Scientist: What surface of 7,8-dihydroneopterin aldolase does this 93-residue minibinder cover?

The target is MKGTIGLRRLRIDCIVGIHPHEREAVQPLFVDVELDRDFGPAADSESVVDTVDYSEVAAVLSQLAQERRYQLIETFAEEGAALLLERFQGVRAVRMTIAKPQAVPEADAAFVRVERERAT

The starting design is GKLSEEEYDYASKLNFRIIRALGKADPKVEDFSEEEKEVFEELSKTFRELVALKKKIVKNGYEASEEEEEELEELMEKAEEYLDELEEILASK

Co-folded model of the target and the binder:
């Protein structure tokens, strides 16, 4: 049995970007993240071991962005997806979109989207 | 001392150690004793408390009050204790 869980518009206030003013003040990023996982065959939905905790997903991504103070949102997306696969061994794939609303004044946001699958 | 770059770097390294230990334990937790499961759950809870506290500090421009510094030290000490226990559990498996 296959399923996807995730978060929509997770707000993370962090230092991100390459410009001097971006290194001195936090700005919001918004993260959409999807985690694909297999539930065992005939497994009931009450298995606690197989459950991905949404709060833990949010904490992992927030911690990473806040500690690493990335220059590029691409790097955050790649490392975030990898770290989620490391944290949640039952997840087969992570899809992640990071939106940076303040990057381009003429746009609602600049964004990056990555997908990372567990190697077999 | 004050919340320096050294304290920030140490906290960051601790959090990544926590994430990795929780990840190694994740596929094995069903086979843990109740006492071992409690260690896993308390570490996970403490990690989320650490992140929540850091969110407040980051929102205030990476500046912590004296009270927040004390709370951070207490949470980090608690996390280190549970992390050491979890790593011992993992080593015994």
């Amino acid at each position: 049995m296959k399923g996807t869980i995730g978060l929509r518009r997770l707000r993370i206030d962090c230092i991100v970007g390459i410009h001097p003013h971006e290194r001195e003040a936090v700005q919001p990023l918004f993260v959409d993240v999807e985690l694909d996982r297999d539930f065992g065959p005939a497994a009931d939905s009450e298995s606690v071991v197989d459950t991905v905790d949404y709060s833990e997903v949010a904490a992992v991504l927030s911690q990473l962005a806040q500690e690493r103070r990335y220059q590029l949102i691409e790097t955050f997306a790649e490392e975030g997806a990898a770290l989620l696969l490391e944290r949640f061994q039952g997840v087969r794939a992570v899809r992640m979109t990071i939106a940076k609303p303040q990057a381009v004044p003429e746009a609602d946001a600049a964004f990056v989207r990555v997908e990372r699958e567990r190697a077999t | 001392g004050k919340l320096s770059e050294e304290e920030y770097d140490y906290a960051s390294k601790l959090n990544f150690r926590i994430i990795r230990a929780l990840g190694k334990a994740d596929p094995k937790v069903e086979d843990f004793s109740e006492e071992e499961k409690e260690v896993f759950e308390e570490l996970s809870k403490t990690f989320r408390e650490l992140v929540a506290l850091k969110k407040k500090i980051v929102k205030n421009g990476y500046e912590a009050s004296e009270e927040e510094e004390e709370e951070l030290e207490e949470l980090m000490e608690k996390a280190e204790e549970y992390l050491d226990e979890l790593e011992e559990i993992l080593a015994s498996k």

Colleague: A mostly helical patch, where the target's V60, L64 and L83 lie among polar residues such as E56, Q63, E67 and R87. The binder covers it with its first two helices and a loop. Every structure and outcome here is computed, not measured.

Scientist: Starting with the binder's first helix, should I19Y be avoided?

Colleague: Yes, predicted binding drops sharply. I19 rests against the target's V60, L83 and R87, while the tyrosine variant has no reliable placement. A large ring with a hydroxyl may not fit that mostly greasy spot.

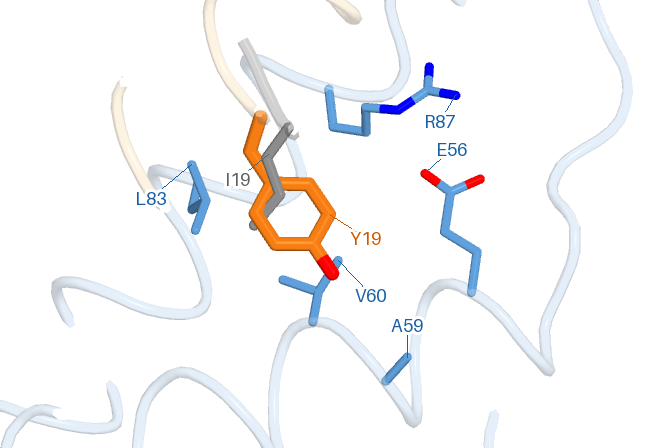
I19Y near the target's V60, L83 and R87, with the old side chain gray, the new one orange and target residues blue. Dashes in these pictures mark polar contacts in a single prediction; some don't hold up in repeat predictions, and the text doesn't count them.

Scientist: Say what K59R, in the second helix, does to the interaction.

Colleague: Nothing notable in the prediction. K59 has no lasting contact. Arginine forms a salt bridge with the target's D13 but also approaches its positive R11, so the effects may cancel. The starting design remains the running best.

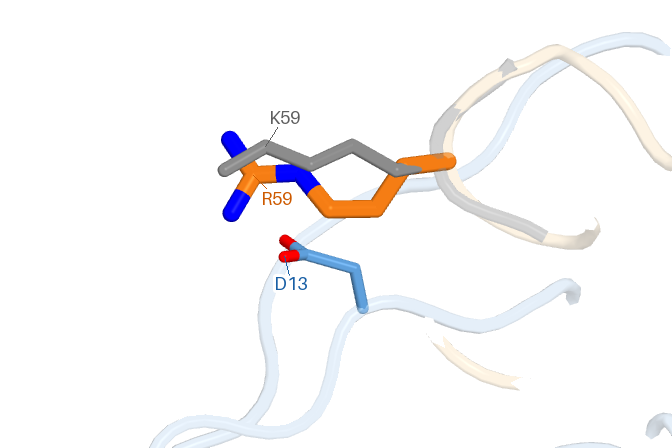
K59R beside the target's D13.

Scientist: Do Y8L and L22T together make the binder stickier?

Colleague: No, it is predicted to be far less sticky, with no dependable pose. In the first helix, Y8 hydrogen-bonds to the backbone of the target's Q66 and E67, and L22 leans on its R87. Leucine lacks tyrosine's hydroxyl and threonine shortens the reach at 22, but either swap could be responsible.

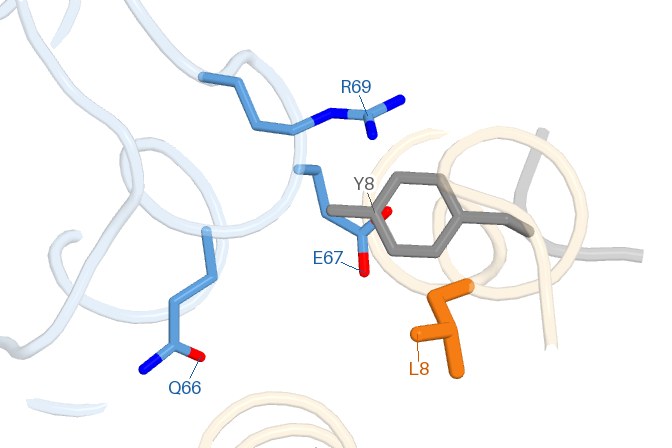
Y8L, overlaid on the earlier pose, with the target's Q66, E67 and R69.

Scientist: Should I expect F47I to boost binding?

Colleague: No, expect a steep decline, with the binder's position left uncertain. F47, in the second helix, spreads across the target's E56, A59, V60 and Q63. Isoleucine is also hydrophobic, but probably cannot cover what the flat ring does.

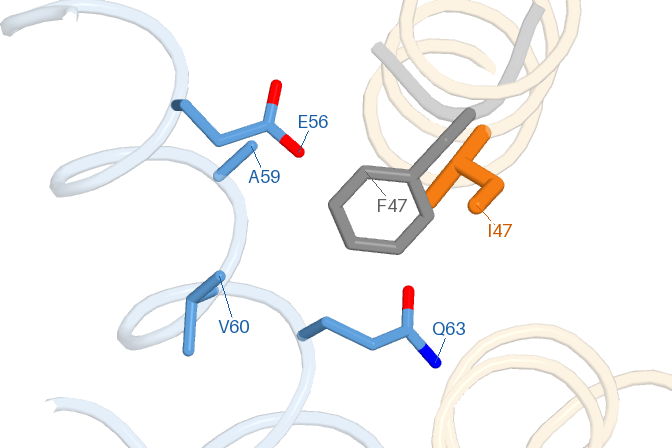
F47I, overlaid on the earlier pose, with the target's E56, A59, V60 and Q63.

Scientist: Does the I19W variant hold onto the target as well as before?

Colleague: No, its predicted hold is much weaker, and no convincing pose emerges. Tryptophan, like tyrosine, may be too bulky for isoleucine's place against the target's V60 and L83.

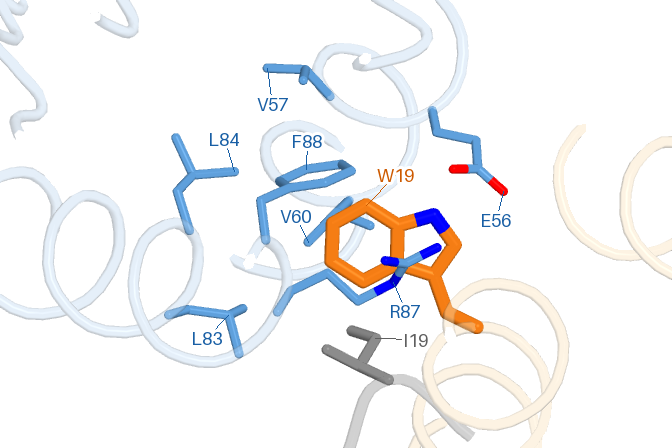
I19W among target residues including V60, L83, R87 and F88.

Scientist: Help me understand how G23D with Y62D affects recognition.

Colleague: Predicted recognition suffers badly, leaving no trustworthy arrangement. The binder's G23 grazes the target's E86, R87 and Q89, while its loop residue Y62 lies against I15 and R69. One aspartate may crowd a close approach and the other removes a ring, but their effects can't be separated.

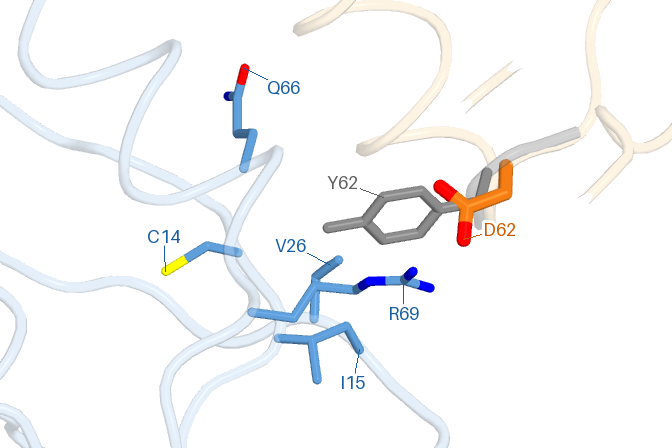
Y62D, overlaid on the earlier pose, near the target's I15, V26 and R69.

Scientist: Should I19E be avoided?

Colleague: Yes, modelled binding falls heavily, again without a settled pose. Although the target's R87 is nearby, burying a charge against its V60 and L83 is probably costly.

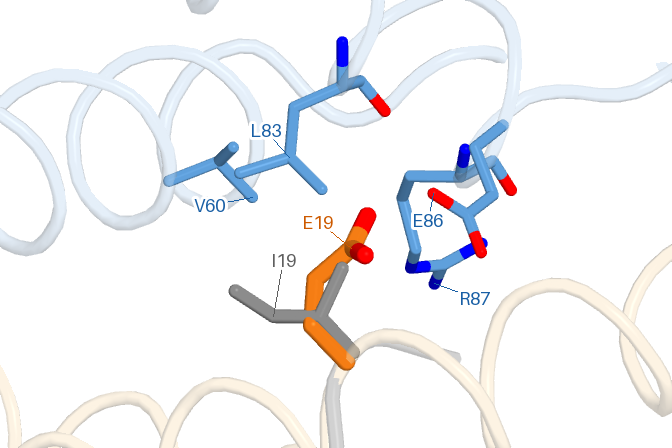
I19E, overlaid on the earlier pose, with the target's V60, L83, E86 and R87.

Scientist: Say what R20W does to the interaction.

Colleague: The predicted interaction holds about level. This first-helix position loses its salt bridge to the target's E86, but tryptophan still lies against that residue, and neighbouring contacts shuffle. The charge pair seems dispensable, and the swap isn't kept.

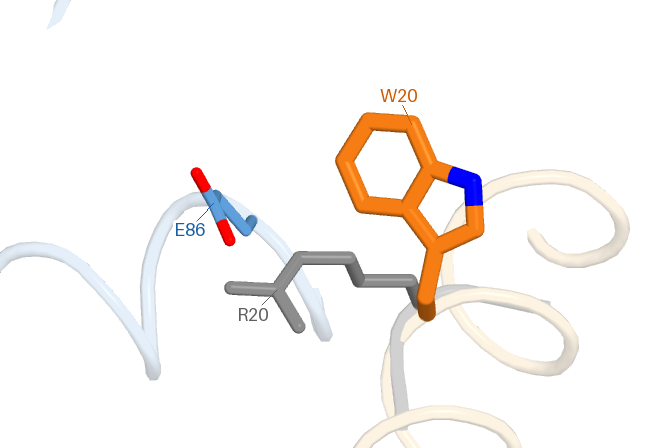
R20W beside the target's E86.

Scientist: Does K54M make the binder stickier?

Colleague: Yes, stickier by prediction, and it becomes the running best. In the second helix, K54 forms a salt bridge with the target's E67, whereas methionine only brushes Q66. Those contacts don't explain the gain, though an uncharged chain may be easier to shield from water.

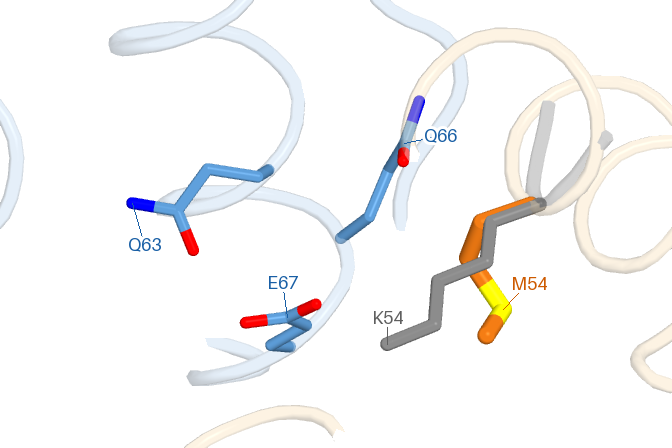
K54M with the target's Q63, Q66 and E67.

Scientist: Should I expect S12N to boost binding on top of that?

Colleague: No, expect little change, so serine stays. In the running best, this first-helix residue hydrogen-bonds to the target's E67. Asparagine still touches E67 but bonds to Q63 instead, apparently an even trade.

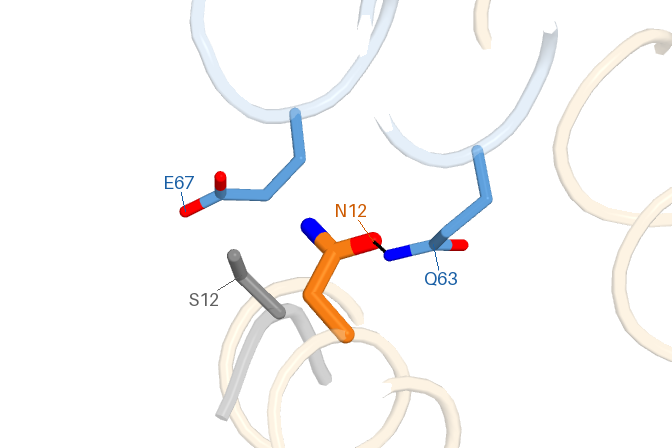
S12N with the target's Q63 and E67.

Scientist: Does the variant with S12H and M54Q hold on as well as before?

Colleague: Yes, about as well in the prediction, and neither swap is kept. Histidine preserves the hydrogen bond to the target's E67 and also reaches R68. Glutamine, similar to methionine in length, skims Q63, Q66 and E67. Both seem tolerated, although they could offset each other.

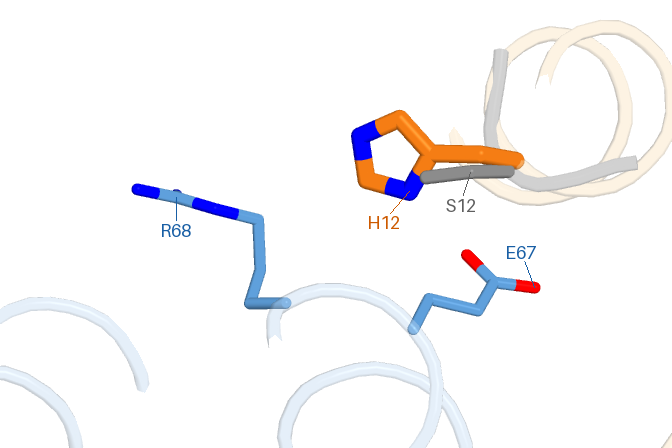
S12H with the target's E67 and R68.

Scientist: I wonder how I19T affects recognition.

Colleague: Recognition is predicted to suffer greatly, with no credible pose. In the running best, I19 contacts the target's V60, Q63, L83 and R87. Threonine is branched like isoleucine, but smaller and polar. Taken with the other swaps here, this suggests that both size and hydrophobicity matter.

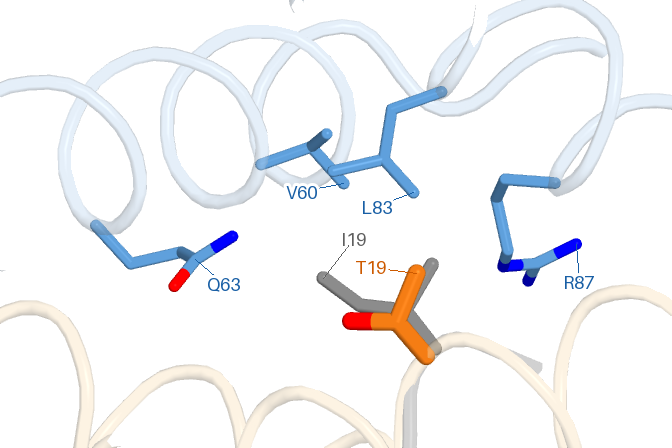
I19T, overlaid on the earlier pose, with the target's V60, Q63, L83 and R87.

Scientist: Should M54Y be avoided?

Colleague: Yes, predicted binding drops a long way. Tyrosine presses on the target's Q66 and E67, making more contact than methionine, but the binder's Y8 loses its hydrogen bond to the Q66 backbone. The rigid ring may disturb that neighbouring contact.

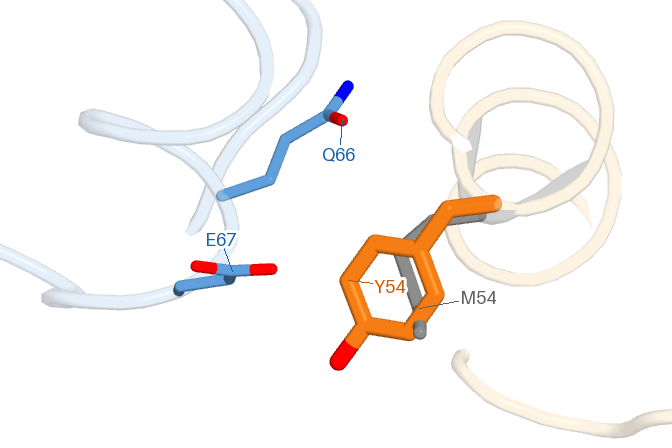
M54Y with the target's Q66 and E67.

Scientist: Say what V58I and G61Q together do to the interaction.

Colleague: They tighten it in the prediction, and both join K54M in the running best. In the second helix, isoleucine sits against the target's Q66 as valine does, while loop position 61 has no consistent contact before or after. The binder's K55 gains a hydrogen bond to the target's S62, and its D26 now touches Q89. The binder may settle better overall, but neither swap can take the credit alone.

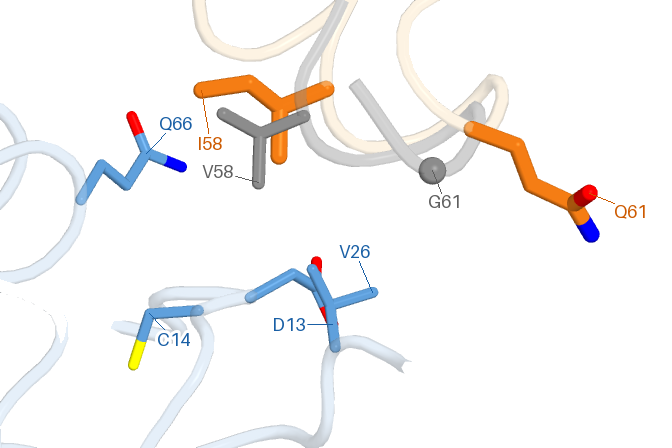
V58I and G61Q with the target's D13, C14, V26 and Q66.

Scientist: Do F47L and K55V make it stickier?

Colleague: No, the prediction is far less sticky. F47 covers the target's E56, A59 and V60, but leucine only grazes E56. Valine loses lysine's hydrogen bond to S62, and a new salt bridge from the binder's K59 to the target's D13 doesn't compensate. The earlier F47I result makes the missing ring a suspect, though both swaps may contribute.

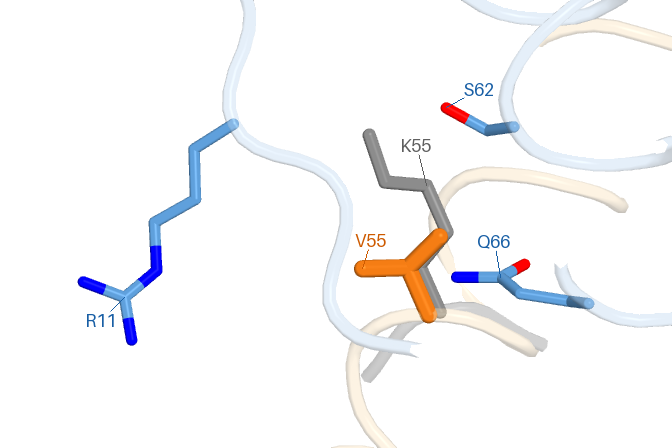
K55V with the target's R11, S62 and Q66.

Scientist: Should I expect M54S to boost binding?

Colleague: No, expect a decline. Methionine now lightly touches the target's Q63, while serine makes no lasting contact. The binder's N15 also loses its hydrogen bond to Q63, although Y8 and S12 gain bonds elsewhere. Serine may be too short, which would make a medium-length, flexible, uncharged chain the best fit at 54.

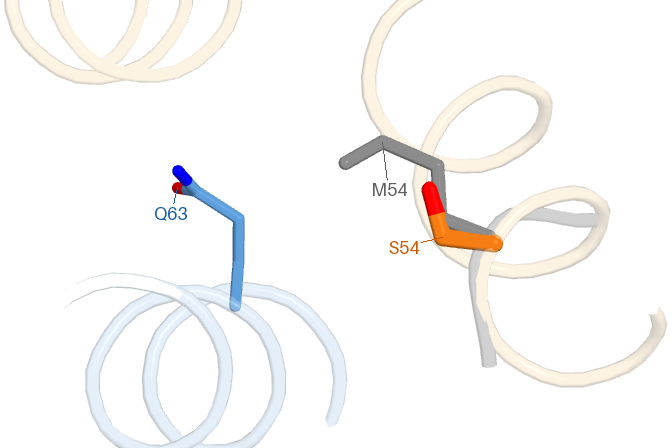
M54S near the target's Q63.

Scientist: Does the variant with E34K and K59R hold on as well as before?

Colleague: Yes, its modelled hold is about the same, and the running best stands. Position 34, in the second helix, stays clear of the target with either charge. Arginine at 59 again pairs with the target's D13 while remaining near the like-charged R11, as lysine is.

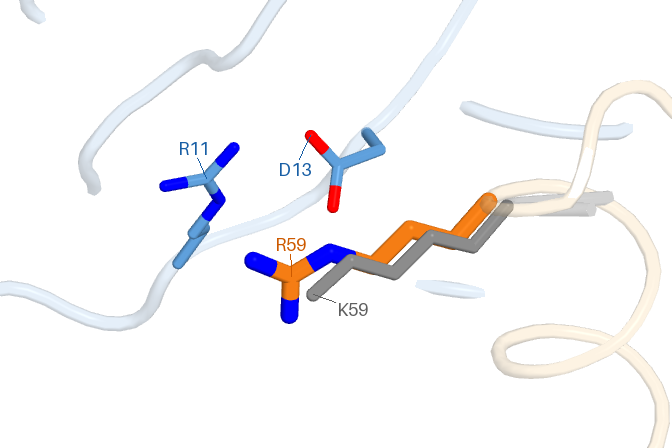
K59R with the target's R11 and D13.

Scientist: Which design comes out best overall?

Colleague: The one carrying K54M, V58I and G61Q. It has a confidently modelled interface and is predicted to bind far better than the start.

Its sequence is GKLSEEEYDYASKLNFRIIRALGKADPKVEDFSEEEKEVFEELSKTFRELVALMKKIIKNQYEASEEEEEELEELMEKAEEYLDELEEILASK

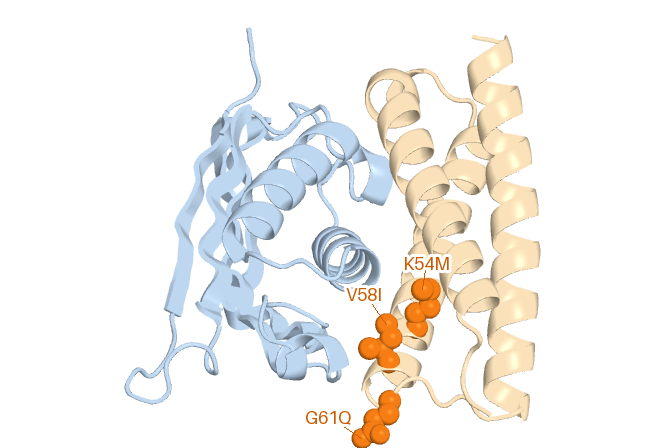
The final complex, with the target pale blue, the binder pale orange and side chains that differ from the start as orange spheres.

Scientist: So what does this target want from a binder?

Colleague: The predictions favor a closely fitted hydrophobic centre, with isoleucine at binder position 19 against the target's V60 and L83, and phenylalanine at 47 across E56, A59 and V60. They favor methionine at 54, where glutamine may also serve, and the pairing of I58 with Q61.

Around that centre, the best model has the binder's F16 against the target's L64, hydrogen bonds from N15 to Q63 and S44 to E56, and salt bridges from D26 to R87 and R48 to D53, though none of these binder positions is varied. Y8, L22, G23, K55 and Y62 are prudent to keep, but the evidence comes only from paired swaps. Positions 12, 20, 34 and 59 look more forgiving.

The predictions argue against aromatic, polar or charged residues at 19, losing the ring at 47, and a bulky ring or very short side chain at 54. They also caution against counting on salt bridges, since adding one at 59 changes little and the swap that removes one at 54 improves predicted binding.